Designing a helical minibinder against a bacterial glutaredoxin

This site posed a problem of mixed chemistry. On the target, a glutaredoxin family protein from a Gammaproteobacteria bacterium, aromatic and aliphatic side chains lay beside charged residues and exposed loop backbone. A binder had to cover the greasy parts while supplying partners for any polar groups it took out of water.

The target sequence was: MSERLRVYVRHGCHLCDDMLLALEAVKTRWSFELEITDISGDEALEACYGTRIPVLQGEQTEICYYFLDEEALQAYFSRT

The starting binder was: SDEDLMSEEVKEIMYKAIEEVAEEVAKYDLDEIMAMFLFLNRVHRGIKSKLSLEEYKLVFRWIDKNKGRILKKIREKKEKISQ

The two are predicted to dock like this:
């Protein structure tokens, strides 16, 4: 089963577009599925993530935010 | 890790973004979450094709550490635009 990652985004987010493109490019190195969650209009998600989007979230841990950090992603996939 | 690591061009882009976001905050009465979102978007658009990846990362790490300072400058500019 592929790992499932989530990206928290907002409509009109240019940084989000770049992170999603970077994530697609690295699928040749790691196997994962992406779930994309738009935080717009969700008060709890806006409070948690609204000033830090895009946020890349793994299983029970945050991987990185603003831009794809490949060292952080490597560290995440190196966990058992 | 501080403002001295950024070029004058990047600083000008950030100052312009502060002014433009302040105008939108004044016009639409936006909160600080939306102000920061718009600021990040404008800075990204201004530097995306101009900086190396390492310079780009340094700018956003500086912004992350300085959100309060940035929001204060946006608020000050907004106040000059409105009463």
């Amino acid at each position: 089963m592929s790992e499932r990652l989530r990206v928290y985004v907002r409509h009109g987010c240019h940084l989000c577009d770049d992170m999603l493109l970077a994530l697609e490019a690295v699928k040749t190195r790691w196997s994962f599925e992406l779930e994309i969650t738009d935080i717009s209009g969700d008060e709890a998600l806006e409070a948690c993530y609204g000033t830090r989007i895009p946020v890349l979230q793994g299983e029970q841990t945050e991987i990185c935010y603003y831009f794809l950090d490949e060292e952080a992603l490597q560290a995440y996939f190196s966990r058992t | 890790s501080d403002e001295d690591l950024m070029s004058e061009e990047v600083k000008e882009i950030m100052y312009k973004a502060i002014e433009e976001v302040a105008e939108e905050v004044a016009k639409y009465d936006l909160d600080e979450i939306m102000a920061m979102f718009l600021f990040l978007n404008r800075v990204h658009r201004g530097i995306k094709s101009k900086l190396s990846l390492e310079e780009y990362k340094l700018v956003f790490r500086w912004i992350d550490k300085n959100k309060g300072r940035i929001l204060k400058k946006i608020r000050e500019k907004k106040e000059k635009i409105s009463q």

All the structures and binding effects described here came from computation, not experiment. The binder met the target with its second and third helices. Each mutant was made from the current lead and compared with it, and every mutation was in the binder.

K57Y replaced a third-helix lysine that rested against target F67. The mutant was predicted to bind far worse, and it had no reliable docked arrangement. Pairing two aromatics can look attractive, but a rigid ring may not have fitted where a flexible lysine did.

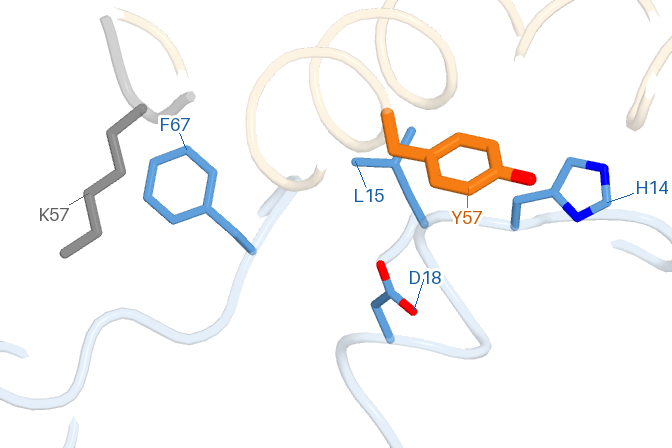
K57Y overlaid on the earlier design's pose near target H14, L15, D18 and F67, with the old side chain gray, the new one orange and target residues blue. In every panel, a dashed line is a polar contact in that particular model; a bond that most other predictions lack is treated as absent in the text.

H44Y changed a second-helix histidine that touched target H14 and L15 and hydrogen-bonded to target D18. It came out ahead in the prediction and became the current lead. The tyrosine kept those interactions and also packed against target D18 and F67, while binder K57 lost touch with F67. The longer side chain probably bridged the hydrophobic patch and the acid, offering a ring to one and a hydroxyl to the other.

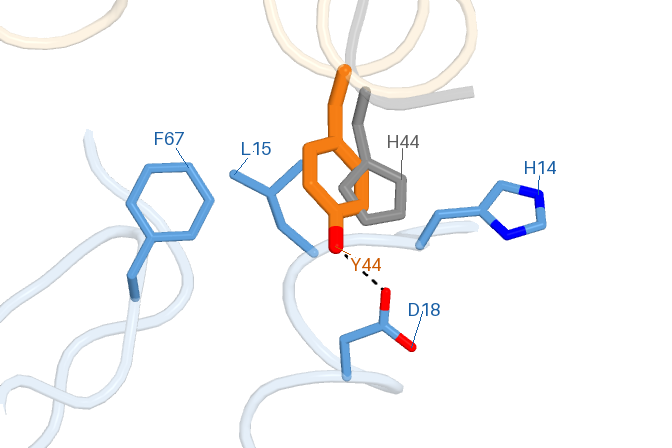
H44Y with target H14, L15, D18 and F67.

I33V trimmed a second-helix isoleucine lying on the target loop at G50 and T51. The modelled interaction got weaker, so isoleucine stayed. Valine touched the same residues, and binder K57 even regained target F67. Contacts alone did not explain the loss, though the smaller side chain may have covered the loop less fully.

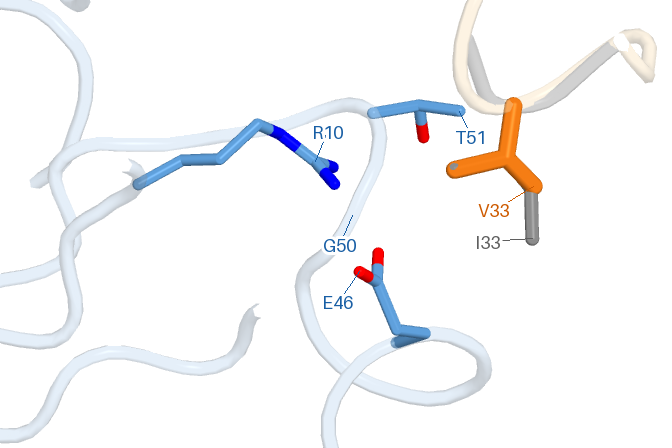
I33V with target R10, E46, G50 and T51.

L40R+Y56W+F60Y altered the binder's hydrophobic face, where L40 touched target Y66, Y56 touched target F67, and F60 lay against target L15, Y66 and F67. This was a much poorer predicted binder, with no dependable model of the complex. A buried charge, a bulkier ring or an unpartnered hydroxyl could each have been responsible.

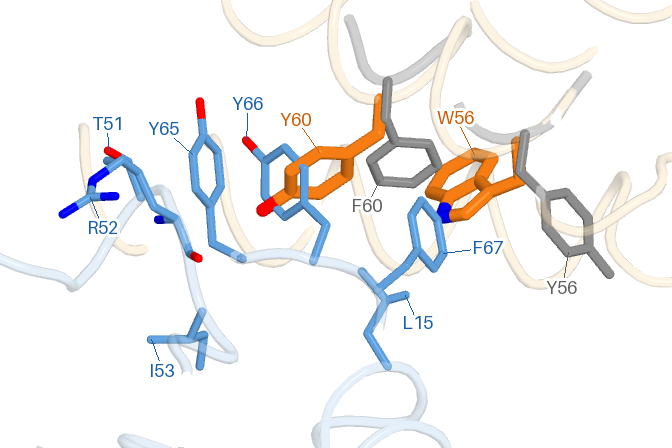
F60Y and Y56W overlaid on the earlier pose, with target L15, T51, R52, I53, Y65, Y66 and F67.

In E3L+N41E+E76R, only N41 had steady contacts: it sat against target H14 and hydrogen-bonded to the backbone of target G12 and H14. The combination was predicted to improve binding and was carried forward whole. E41 gave up the G12 bond, kept the H14 backbone bond, added one to the H14 side chain and packed on target C13 and H14. Binder I33 also picked up target E46, and binder K57 returned to target F67. Target H14 lay at the start of a helix, where free backbone NH groups often welcome a carboxylate. That made E41 a plausible contributor, but L3 and R76, though still without steady contacts, could not be ruled out.

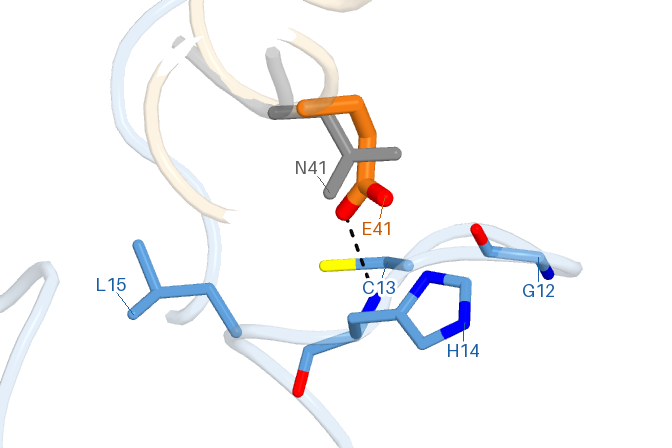
N41E with target G12, C13, H14 and L15.

I33Y+D64E+K67R enlarged residues on both helices. I33 had covered target E46, G50 and T51. On the third helix, D64 had packed and hydrogen-bonded with target Y65 and Y66, while K67 lay on target T51 and bonded to its backbone and side chain. The mutant came out far behind in the prediction. Y33 touched only T51, and E64 kept just a hydrogen bond to Y66, although R67 bonded to both T51 and Y66. Poorer fit at 33 or 64 seemed the likelier cause.

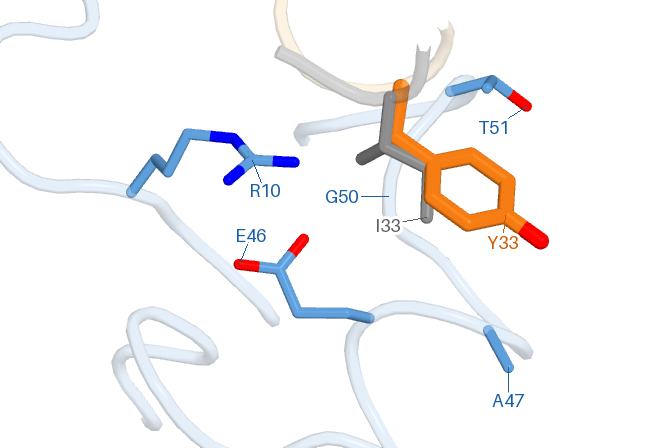
I33Y with target R10, E46, A47, G50 and T51.

F37M swapped out a second-helix ring that sat among target R10, C13 and I53. The change was predicted to impair binding severely. Methionine held on to R10 alone, while binder I33 lost target E46 and T51 and binder M34 lost target R10. The broad, rigid ring apparently helped seat its neighbours too, which a flexible chain of similar greasiness could not do.

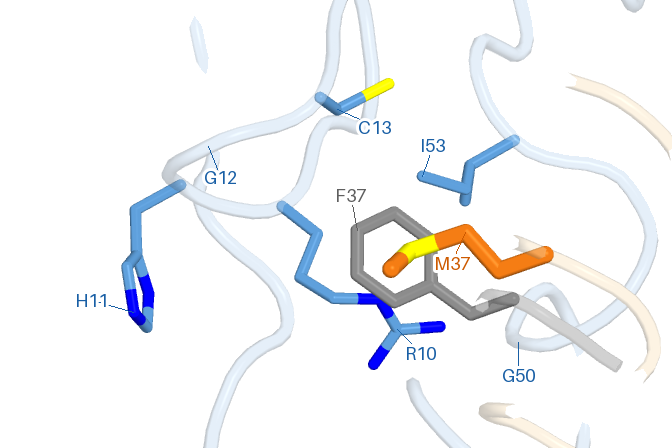
F37M with target R10, H11, G12, C13, G50 and I53.

M36I+E41D+K67Q changed the methionine resting on target T51, the glutamate bonded to target H14, and the lysine bonded to target T51. The modelled interaction got stronger, and this became the current lead. I36 still packed on T51. D41 kept its backbone and side-chain bonds to H14 but no longer touched target C13, and binder I33 lost target E46. Q67 kept the T51 bonds and added one to target Y66. That link may have helped, as may the lower flexibility of all the new side chains, but no mutation was tested alone.

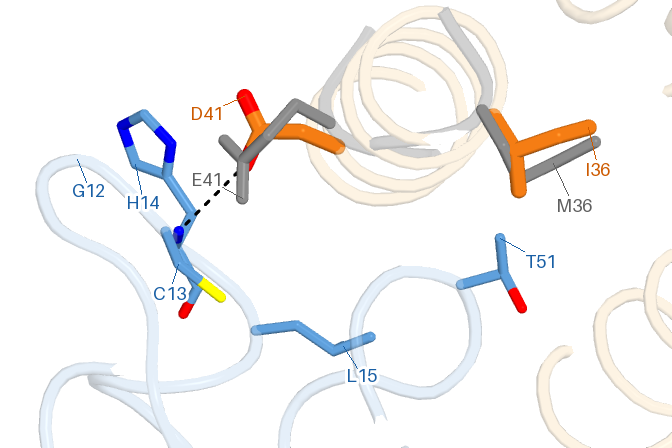
E41D and M36I with target G12, C13, H14, L15 and T51.

D64N turned the acid that engaged target Y65 and Y66 into an amide of nearly the same shape. It was predicted to bind worse and was dropped. N64 kept its interactions with Y65 but lost Y66, and binder Q67 lost its Y66 bond too, although binder I33 regained target E46. A short carboxylate, with both oxygens accepting hydrogen bonds, seemed to suit the paired tyrosines. That also fitted the earlier glutamate, which bonded to only one of them.

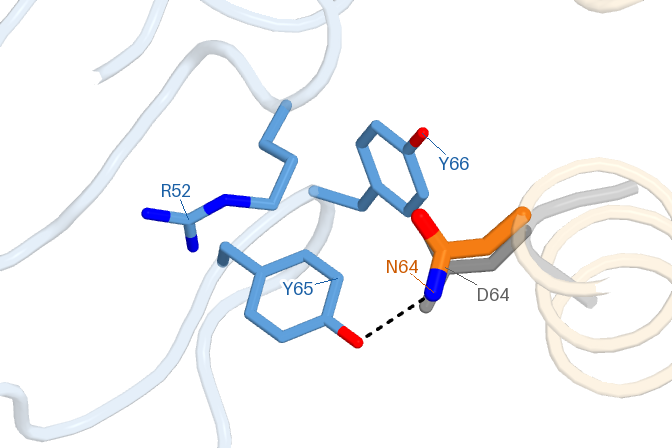
D64N with target R52, Y65 and Y66.

I33Y+R45F+Q67L replaced the isoleucine on target G50 and T51, a second-helix arginine leaning on target H14, and the glutamine bonded to target T51 and Y66. Predicted binding was much weaker. Y33 touched target E46, G50 and T51, and F45 still met H14, but L67 only grazed its partners and binder D64 lost its Y66 bond. Leucine has no side-chain donor or acceptor, so a disrupted polar network was a reasonable suspect.

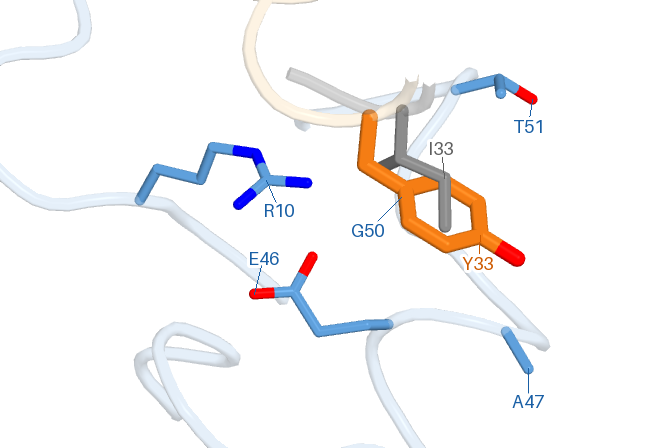
I33Y beside target R10, E46, A47, G50 and T51.

I33F+R45L+F60E involved the same contacts at 33 and 45, plus the ring lying against target L15, Y66 and F67. The result was a far poorer predicted binder for which no trustworthy complex emerged. Putting a carboxylate against that hydrophobic patch was probably costly, though the other mutations may have contributed.

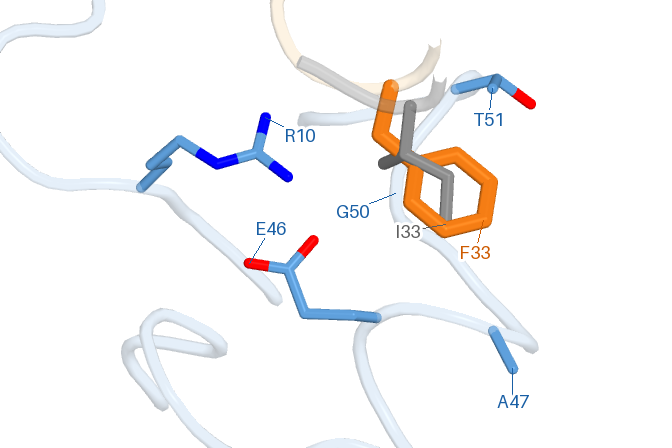
I33F with target R10, E46, A47, G50 and T51.

I36E+D41N+Q67S changed the packing on target T51, the acid at target H14 and the amide linking target T51 and Y66. These mutations were predicted to impair binding greatly, and the binder's placement became uncertain. Serine may have been too short to make the link, and the charge changes at 36 and 41 could have added to the damage.

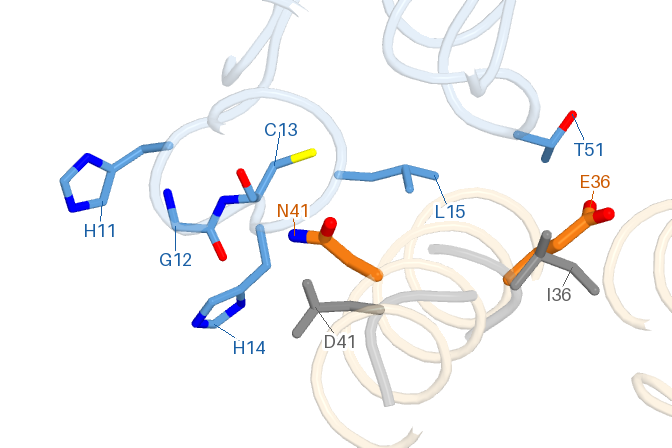
D41N and I36E overlaid on the earlier pose, with target H11, G12, C13, H14, L15 and T51.

R45H acted alone on the arginine that packed against target H14. It came out behind in the prediction. The histidine made no lasting contact with the target, and binder D64 lost its bond to target Y66. Losing the H14 contact may have mattered, but the reason for the more distant change was unclear.

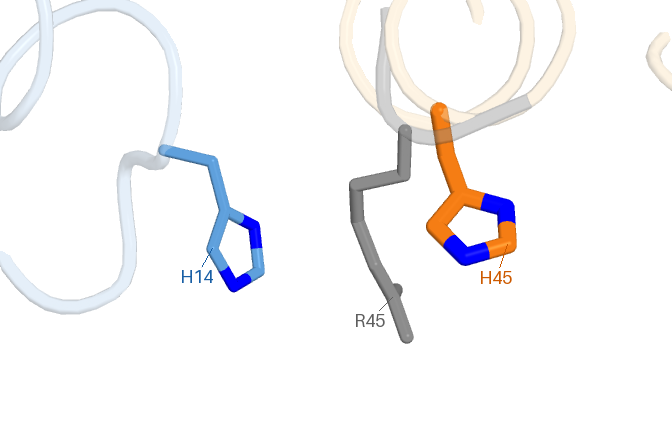
R45H with target H14.

R45T put a small, branched residue in place of that same arginine beside target H14. Predicted binding was essentially unchanged, and the current lead kept R45. Threonine still touched H14, which suggested that modest packing sufficed here and that neither length nor positive charge was required.

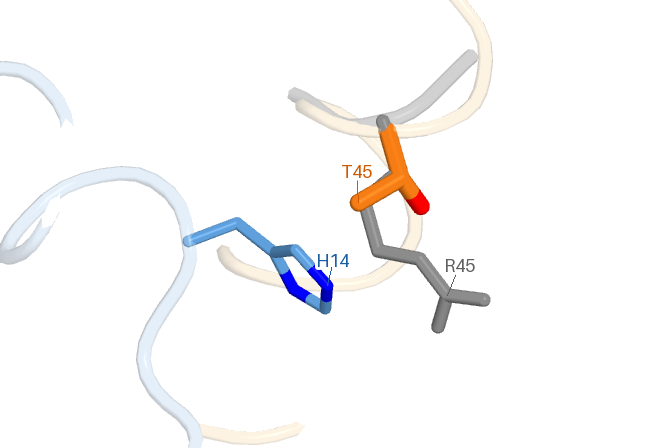
R45T with target H14.

I33V+D41N+Q67M altered the residues on target G50 and T51, on target H14, and between target T51 and Y66, respectively. The modelled interaction got far weaker. V33 touched only G50, N41 kept its packing and backbone bond but lost the bond to the H14 side chain, and M67 scarcely reached T51 or Y66. Valine had already been unfavorable alone, and the lost hydrogen bonds probably compounded that.

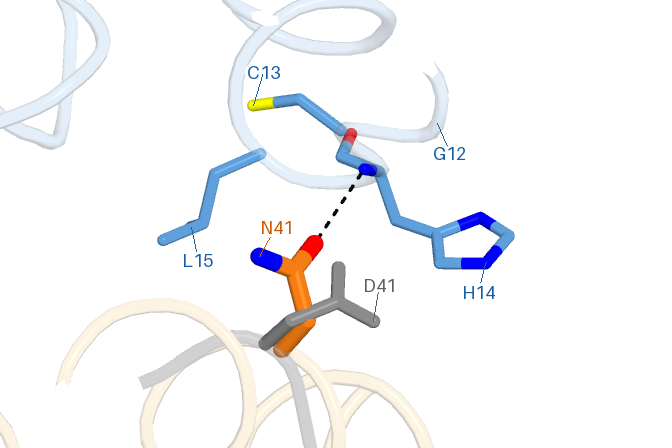
D41N with target G12, C13, H14 and L15.

F37I replaced the ring that, in the current lead, packed on target R10 and C13. This mutant was predicted to bind much worse. Isoleucine touched target R10 and I53 but not C13. Elsewhere, binder I33 lost target T51, binder D41 lost its bond to the H14 side chain, and binder D64 lost its bond to target Y66. As with methionine, the losses spread, suggesting that the ring's shape mattered beyond its hydrophobicity.

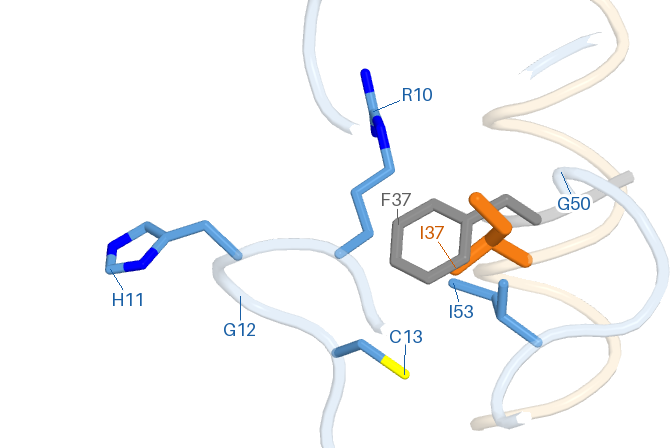
F37I with target R10, H11, G12, C13, G50 and I53.

I33K+F60D+D64S changed the residues facing target G50 and T51, the target's L15, Y66 and F67 patch, and target Y65 and Y66. It fell far behind in the prediction, with no credible binding geometry. Charges had replaced hydrophobic contacts on both helices and the tyrosines had lost their carboxylate, so several causes were plausible.

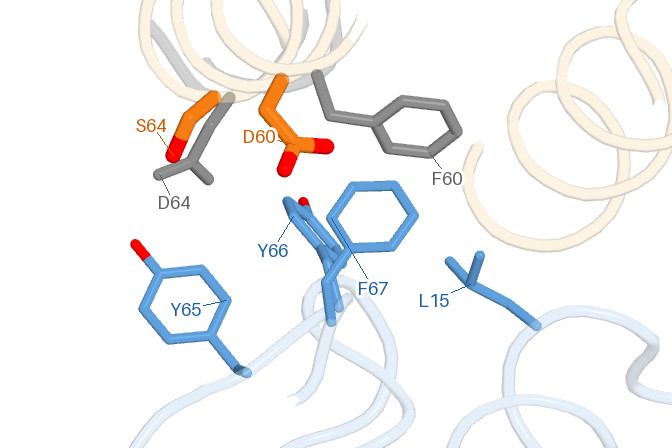
F60D and D64S overlaid on the earlier pose, with target L15, Y65, Y66 and F67.

Y56Q exchanged a third-helix tyrosine resting on target F67 for a slimmer amide. It was a better predicted binder and was kept. Glutamine still packed on F67, so the contacts did not explain the gain. Reduced crowding was one possibility, since binder Y44, K57 and F60 also met that ring.

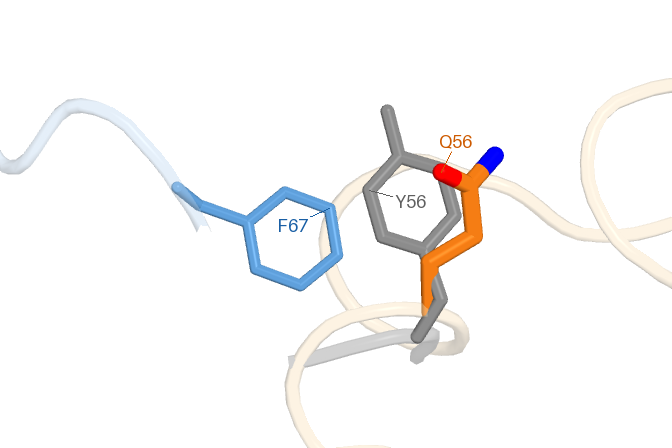
Y56Q with target F67.

That mutant was the best design overall, carrying E3L+M36I+N41D+H44Y+Y56Q+K67Q+E76R relative to the start. It was predicted to bind far better than the starting binder, with a confidently modelled interface.

Its sequence was: SDLDLMSEEVKEIMYKAIEEVAEEVAKYDLDEIMAIFLFLDRVYRGIKSKLSLEEQKLVFRWIDKNQGRILKKIRRKKEKISQ

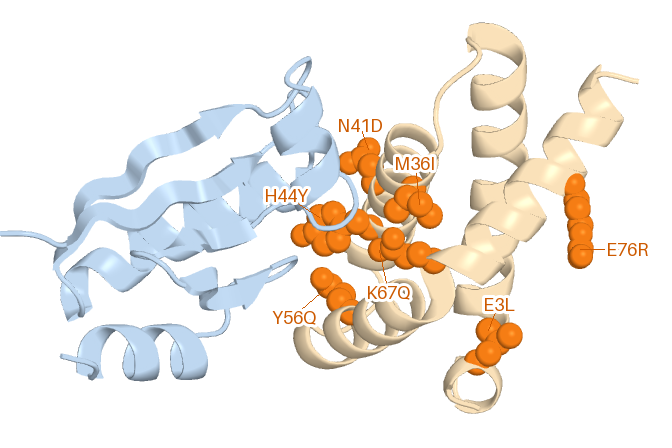
The whole final complex, with the target pale blue, the binder pale orange and side chains that differ from the start as orange spheres.

For hydrophobic packing, the predictions favored phenylalanine at binder position 37, against target R10, C13 and I53, and tyrosine at 44, spanning target H14, L15, D18 and F67. They preferred isoleucine to valine at 33, on the target's G50 and T51 loop. Binder I36, L40 and F60 completed this face, although their support came only from combined mutations.

For polar contacts, the predictions favored aspartate at binder position 64 for target Y65 and Y66. Less directly, they favored an acid at 41 for target H14 and a hydrogen-bonding residue such as glutamine at 67 for target T51 and Y66. Binder K48 made a salt bridge to target D18 but was never varied, and position 45 accepted threonine as readily as arginine.

The predictions argued against aliphatic replacements at binder position 37, histidine at 45, and tyrosine at 56 or 57, where glutamine and lysine did better beside target F67. Combinations with aromatics at 33, greasy residues at 67 or charges on the hydrophobic face also fared poorly in the models.